Side-chain replacements in an antibody Fv directed at a copper chaperone

The target was a copper chaperone from Bacillota, with the sequence: MVKTILKIEGMMCGMCESHINAAIRKHFDVKKVKSSHKKGQTVIVSYEKIDTRALKKVIDETGYTLKSVEQSEDE

The starting binder was an antibody Fv, with heavy-chain (HC) and light-chain (LC) variable domains: VH: QVQLVQSGAEVKKPGASVKVSCKAFGYTFTDNVMHWVRQAPGQGLEWVGWIIPGSGYKRYAQKFQGRVTMTRDTSISTAYMELSRLRSDDTAVYYCARALISKPFAYPSWGQGTMVTVSS VL: DIQMTQSPSSVSASVGDRVTIACQASQYIGDFLNWYQQRPGKAPQLLIYKATKLHSGVPSRFSGSGSGTDFTLTINSLQPEDFATYYCQQFALTPFTFGGGTKLEIK

Folding the sequences together gives this model.
Amino acid sequence: MVKTILKIEGMMCGMCESHINAAIRKHFDVKKVKSSHKKGQTVIVSYEKIDTRALKKVIDETGYTLKSVEQSEDE
Amino acid sequence: QVQLVQSGAEVKKPGASVKVSCKAFGYTFTDNVMHWVRQAPGQGLEWVGWIIPGSGYKRYAQKFQGRVTMTRDTSISTAYMELSRLRSDDTAVYYCARALISKPFAYPSWGQGTMVTVSS
Amino acid sequence: DIQMTQSPSSVSASVGDRVTIACQASQYIGDFLNWYQQRPGKAPQLLIYKATKLHSGVPSRFSGSGSGTDFTLTINSLQPEDFATYYCQQFALTPFTFGGGTKLEIK
């Protein structure tokens, strides 16, 4: 399992959270995705690592700005 | 009552720049979102971009990236859109449109529009 | 870019009729779609938010349905003031593209 933490600028409310979650689910094979506009953060759980350039492209195209990516592997 | 009042019509030559203003009334300017949308004569609507006046965060449609600048002056509740290196196909009515921060992609309030004509 | 195709491009109907206007996205957009009405010489006005949610103050004869790629705006019991052009807009991905519009003419 891979955990990916995105720091994102431009989220304003729960609608923005849903917006980002839907975009992530559309473009990547993920087990879980959760966004928080208060933290400016999206957490993704997936079976495989997600290419960070693809993440940036999707977030930018959805209307937000990807500031940083952290990925870690759990077992 | 929400009202958005835009600057007057402009006639420009190709290669010039235009800056359209949109003054907001009847709501807290910094707690909302401002979009810009244009409409060429007899044509449909085209999204140009948005700005969040409170933070200054902004995004533009890719086709305008490098030619458009969206700014605001929070002391006078006014948003601006500047479009540079104008060409004839930039001739359009330019609208500012306000969205609530809680529904940032729906525009219940629109300015009256500003006609920008680009001709040689 | 996501292309939004509206049909018909124009429609003529009588007062009291039921009119449906279709909007199709070139790719999946969930329910991230709004409907606007534009009367001649006026700025657009919001009708429907997020495919189905009626904006405050909009008459209940307007309704929206659909999700994914296929969406419909329905006007029940058409009134003379409904003469306008109707636009859908997706907000799933930038640029937030509009449909080409459907002009509704009253017979």

Residues are numbered sequentially along each chain, and binder residues carry the prefix HC or LC. All structures and binding outcomes described here were computed, and none was measured.

The site on the target comprised a loop bearing M12 and C13, the helix from M15 to K26, and a neighboring stretch from D60 to T65. In the starting model, HC V33, W50, I52 and I101 gathered around target M12. HC P104 lay against target M12, C13 and M15, and HC F105 against M15 and H19. HC Y57 and R59 hydrogen-bonded to the stretch from D60 to T65, which LC L93 and T94 also met. Other LC residues followed the target helix. Each round altered the template, meaning the best design so far.

In round 1, the binder carrying LC Y49V was predicted to be essentially unchanged in binding relative to the template. This framework tyrosine had rested against target M15, whereas the shorter valine made no consistent contact. The ring therefore seemed to contribute little, perhaps because several other residues also covered M15. The replacement was not kept.

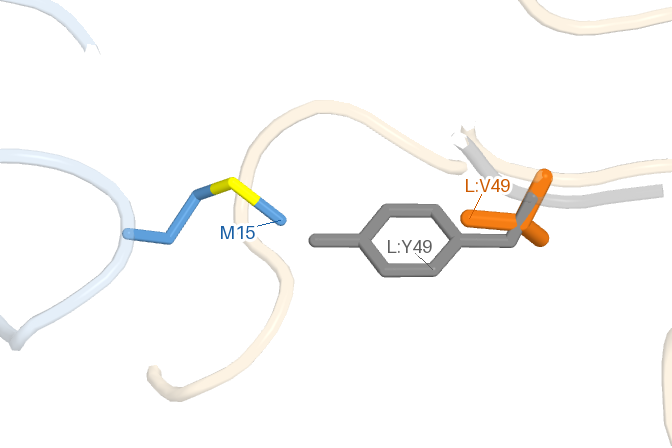
LC Y49V beside target M15, with the old side chain in gray, the new one in orange and the target in blue. Here and below, any dashes link polar atoms that lie close in one sampled model; a bond that most other predictions lack is treated as absent in the text.

In round 2, with HC R59N and HC F105Y, the binder was expected to attach far less firmly. HC R59, in CDR-H2, had hydrogen-bonded to the backbone of target D60 and Y64, and HC F105, in CDR-H3, had covered target M15 and H19. The variant could not be placed reliably on the target. Asparagine lacks the reach of arginine, and tyrosine adds a hydroxyl that is costly to bury, so either could have been responsible. Both were discarded.

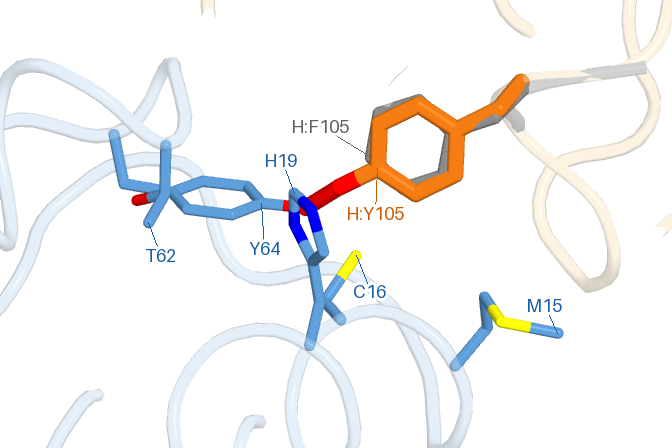
HC F105Y with target M15, C16, H19, T62 and Y64.

When LC L93I and LC F96I were introduced in round 3, predicted binding declined sharply. Both positions lie in CDR-L3, where the leucine had fitted against target E61 and T62 and the phenylalanine had only grazed T62. No dependable bound arrangement emerged. Isoleucine branches close to the backbone and may have disturbed the loop, but the effects of the two replacements could not be separated. The template stayed as it was.

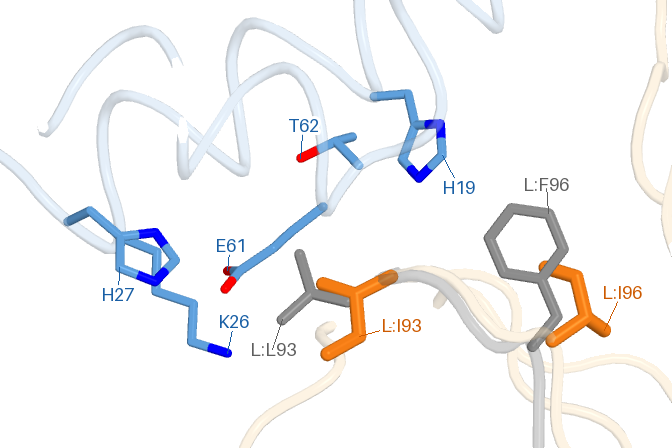
LC L93I and LC F96I with target H19, K26, H27, E61 and T62.

Relative to the template, LC G30F in round 4 made the Fv a better predicted binder. The glycine, in CDR-L1, had made no lasting contact, whereas phenylalanine lay against target A22 and K26. These residues are one helical turn apart, and the alanine methyl group and the hydrocarbon portion of the lysine offer a ring a nonpolar surface. Covering that surface probably accounted for the gain, and the variant became the template.

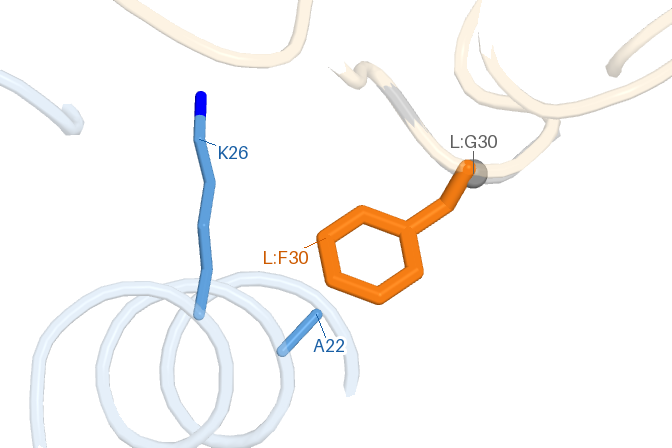
LC G30F with target A22 and K26.

Under LC Y49W, in round 5, the modelled interface became neither appreciably stronger nor weaker. In this template the tyrosine only brushed target M15, and the larger tryptophan made fuller contact with it. Together with round 1, this suggested that contact with M15 from this position mattered little, whether added or removed. Tyrosine was retained.

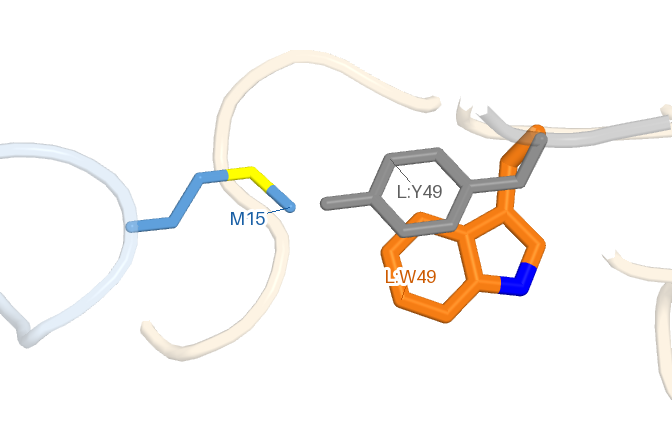
LC Y49W beside target M15.

In round 6, the binder carrying HC Y57K was predicted to be severely impaired in binding. The CDR-H2 tyrosine had lain against target E9, G10 and Y64 while hydrogen-bonding to the backbone of G63 and T65 and to the T65 side chain. Lysine kept contact only with E9, forming a salt bridge, and HC F105 also lost its contact with target M15. An ion pair at the surface was apparently a poor exchange for a fitted ring and its hydrogen bonds. The template was unchanged.

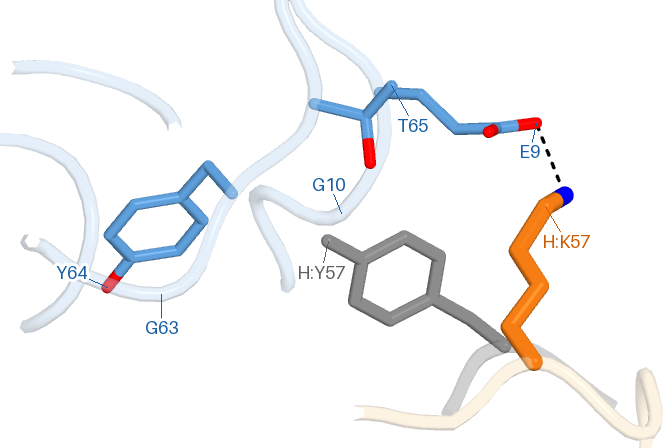
HC Y57K with target E9, G10, G63, Y64 and T65.

Carrying LC T94V, the binder of round 7 was expected to attach with about equal firmness. Valine resembles threonine in shape but has no hydroxyl. It preserved the main-chain hydrogen bond between this CDR-L3 position and target E61 but gave up the side-chain bond to the E61 backbone, and LC L93 lost contact with target T62. The hydroxyl thus appeared dispensable, although threonine stayed in the template.

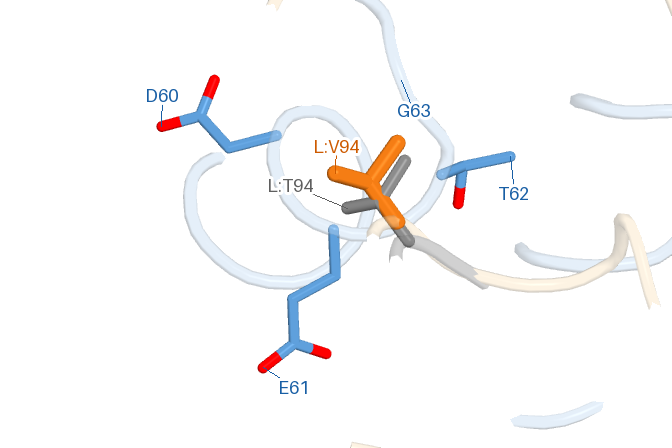
LC T94V with target D60 through G63.

When LC F30E and LC A92T were introduced in round 8, computed binding fell steeply. Glutamate only grazed target A22, where the ring had covered both A22 and K26, and it formed no salt bridge with the lysine. LC T92 kept the backbone hydrogen bond that alanine had made to target H19. The contacts pointed toward loss of the ring as a cause, though a penalty from threonine could not be excluded. Neither replacement was kept.

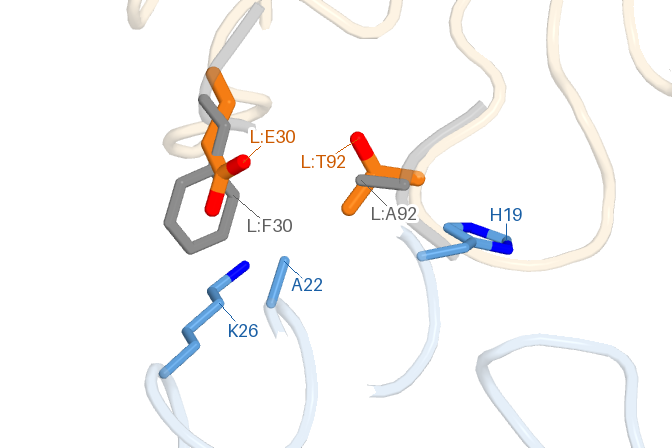
LC A92T and LC F30E with target H19, A22 and K26.

In round 9, LC Y28D and LC K50T left the Fv roughly equivalent to the template as a predicted binder. LC Y28, in CDR-L1, had bonded to target K26 through its backbone, and aspartate did the same. LC K50, in CDR-L2, had rested on target M15, which threonine scarcely reached. A backbone bond can survive a change of side chain, and this edge of M15 again seemed to matter little. The pair was not carried forward.

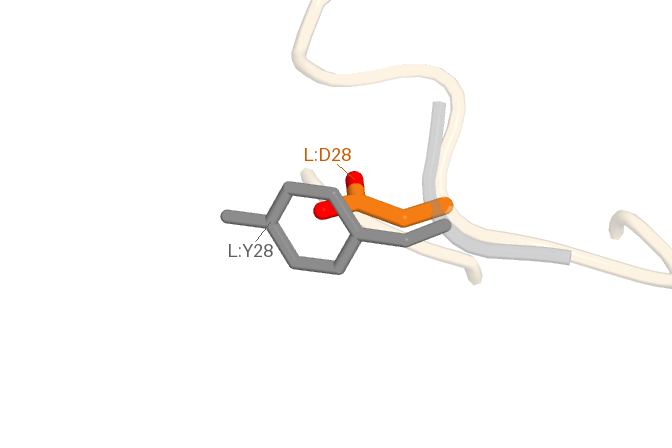
LC Y28D, with no target residue near enough to be drawn.

Under LC F30E and LC F32V, in round 10, the interface was predicted to become much weaker. The two CDR-L1 rings had lined the target helix, LC F30 at A22 and K26 and LC F32 at M15, H19 and A22. Without them, the position of the Fv on the target was uncertain. The loss of so much nonpolar surface was a plausible cause, although neither replacement was tested alone. Both rings remained in the template.

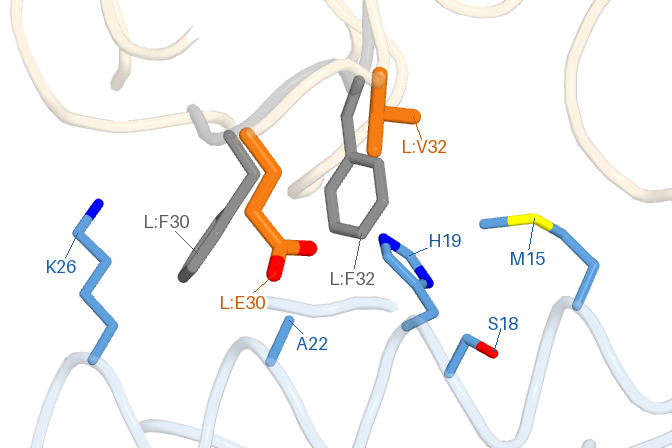
LC F32V and LC F30E, superimposed on the template's pose, with target M15, S18, H19, A22 and K26.

In round 11, the binder carrying HC Y57G and HC I101Y was impaired in predicted binding. Glycine retained none of the packing or hydrogen bonds of HC Y57, while the new tyrosine in CDR-H3 met target M12 as isoleucine had. HC R59 gained a hydrogen bond to target T65 but no longer packed against D60, and LC K50 lost contact with target M15. Removal of HC Y57 was the likelier cause in view of round 6, but its share was unresolved. The variant was set aside.

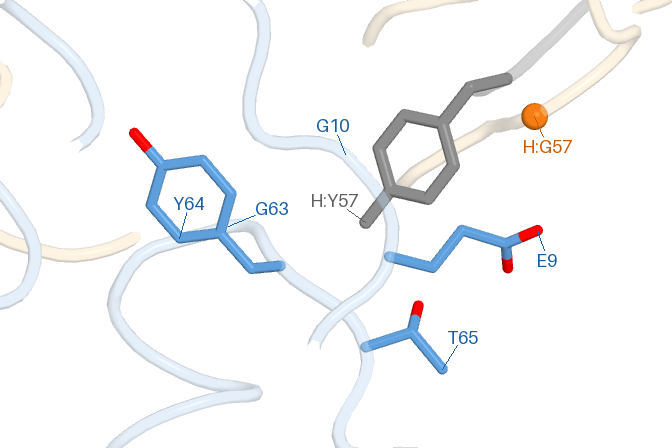
HC Y57G with target E9, G10, G63, Y64 and T65.

With LC T94H, in round 12, the binder was expected to attach less firmly. Histidine kept the main-chain bond to target E61 and reached G63, but lost the bond made by the threonine hydroxyl. Since valine had lost that bond without evident cost, the likelier difficulty was fitting a rigid, polar ring against the target backbone. Threonine was retained.

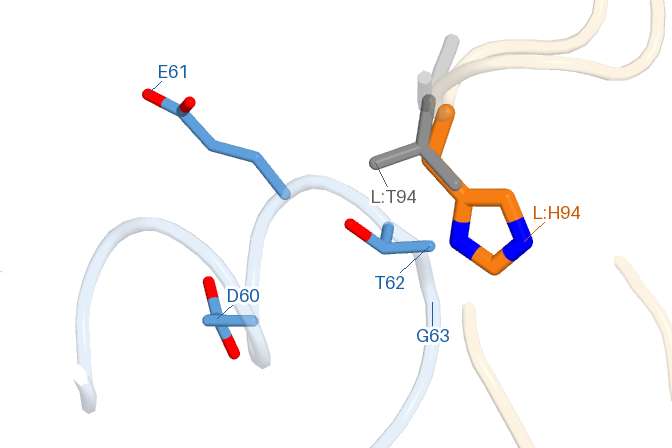
LC T94H with target D60 through G63.

When LC T94Y was introduced in round 13, predicted binding declined greatly. Threonine had been hydrogen-bonded to target E61, but the tyrosine variant gave no trustworthy complex from which to read contacts. The order of valine, histidine and tyrosine suggested that this position accommodated rings poorly, and the larger ring least well. The template again stood.

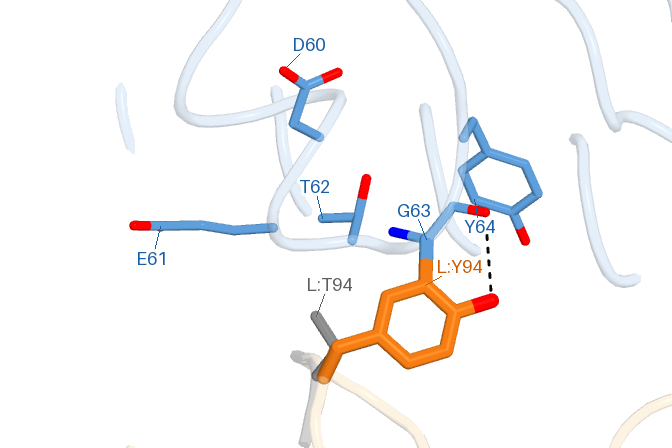
LC T94Y with target D60 through Y64.

Relative to the template, LC A92F in round 14 made the Fv a better predicted binder. The backbone hydrogen bond from this CDR-L3 position to target H19 persisted, and the new ring lay against A22, A23 and K26. Elsewhere, HC Y57 gained packing against target T65 and LC T94 against target E61, while HC F105 shifted from target M15 to Y64. The gain probably came from fuller burial of the helical patch already met by LC F30. This variant became the template.

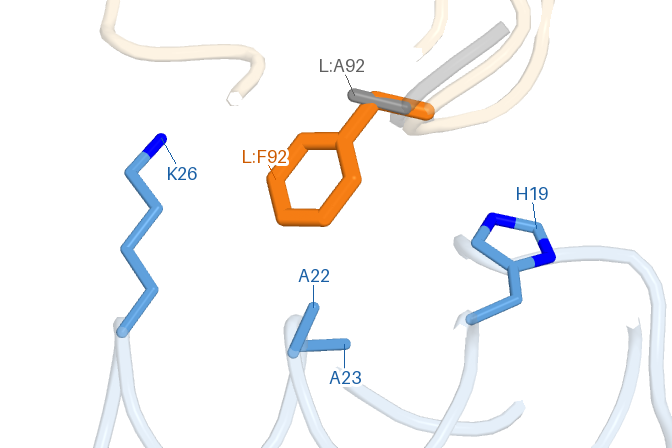
LC A92F with target H19, A22, A23 and K26.

Under LC T94L, in round 15, the modelled interface remained about as strong as before. Leucine kept the main-chain bond and the packing at target E61 and exchanged the hydroxyl bond for contact with G63. HC Y57 no longer packed against target T65, nor HC F105 against target Y64. Like valine, this aliphatic side chain appeared to be tolerated without benefit, and the template did not change.

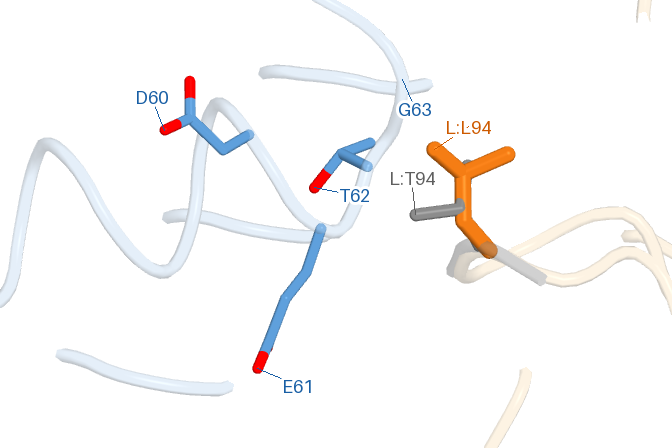
LC T94L with target D60 through G63.

In round 16, the binder carrying HC Y57L and LC F96W was predicted to be impaired in binding. Leucine touched only target E9, losing the tyrosine's hydrogen bonds and its packing against G10, Y64 and T65. Tryptophan, like the phenylalanine before it, made only glancing contact near target T62, and HC F105 regained target M15. The result was consistent with a need for HC Y57, although the tryptophan might also have contributed. Neither was adopted.

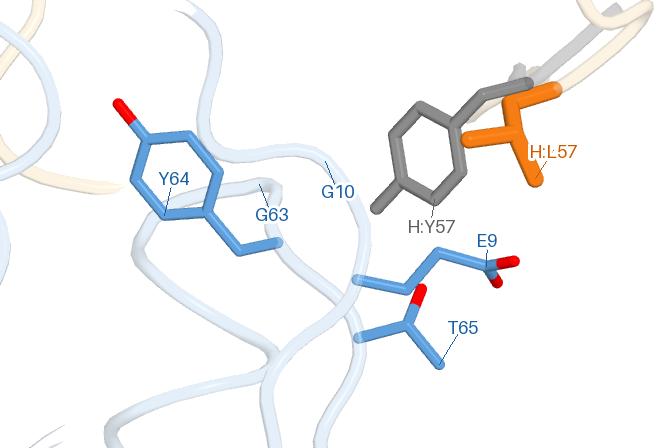
HC Y57L with target E9, G10, G63, Y64 and T65.

Carrying HC K103N and LC T94L, the binder of round 17 was expected to attach more firmly. Leucine again lost the hydroxyl bond, kept the main-chain bond and lay against target E61 and G63. In CDR-H3, asparagine merely brushed target M15, as lysine had, while HC F105 moved from target Y64 onto M15 and C16. Because LC T94L alone had been neutral in this template, HC K103N appeared to supply the gain, at least in the presence of leucine. Its own contacts did not explain why, though it may have let the loop settle differently. Both replacements were kept.

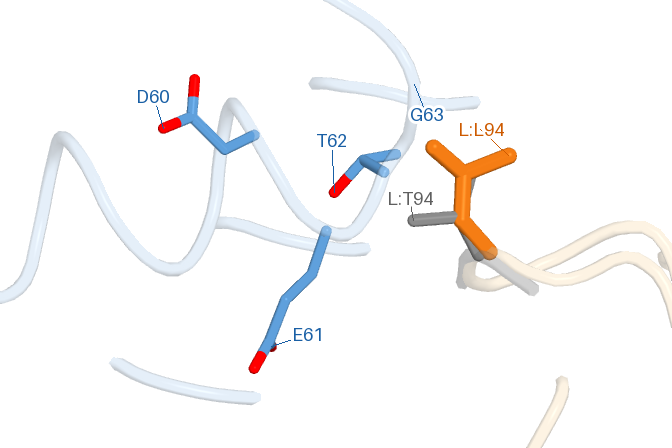
LC T94L in the variant also carrying HC K103N, with target D60 through G63.

The best design overall combined LC G30F, LC A92F, LC T94L and HC K103N. It was predicted to bind far better than the starting Fv, and its interface was modelled with confidence.

Its sequence was: VH: QVQLVQSGAEVKKPGASVKVSCKAFGYTFTDNVMHWVRQAPGQGLEWVGWIIPGSGYKRYAQKFQGRVTMTRDTSISTAYMELSRLRSDDTAVYYCARALISNPFAYPSWGQGTMVTVSS VL: DIQMTQSPSSVSASVGDRVTIACQASQYIFDFLNWYQQRPGKAPQLLIYKATKLHSGVPSRFSGSGSGTDFTLTINSLQPEDFATYYCQQFFLLPFTFGGGTKLEIK

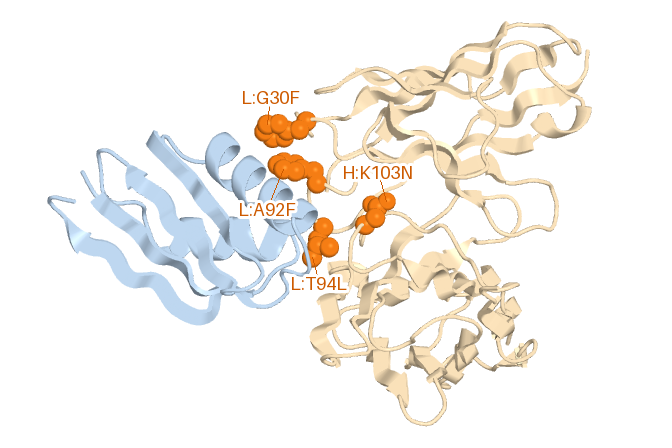
The whole final complex, with the target in pale blue, the binder in pale orange and the side chains that differ from the start as orange spheres.

Taken together, the predictions favored phenylalanine at LC 30 and LC 92, covering the target helix around A22, A23 and K26. They also favored tyrosine at HC 57, where it could both pack and hydrogen-bond along target G63 to T65. HC R59, HC F105, LC F32, LC L93 and LC F96 seemed worth preserving, although they were changed only in pairs. The best model also retained the nonpolar HC cluster around target M12 and the LC backbone bonds to target H19, K26 and E61.

At LC 94 the predictions accepted threonine, valine or leucine, and with leucine there they favored asparagine at HC 103. LC 28, 49 and 50 tolerated the replacements tried. The changes to avoid, on this computed evidence, were placing a ring at LC 94, removing the rings that covered the target helix, and trading the fitted tyrosine at HC 57 for a charge, even one that formed a salt bridge.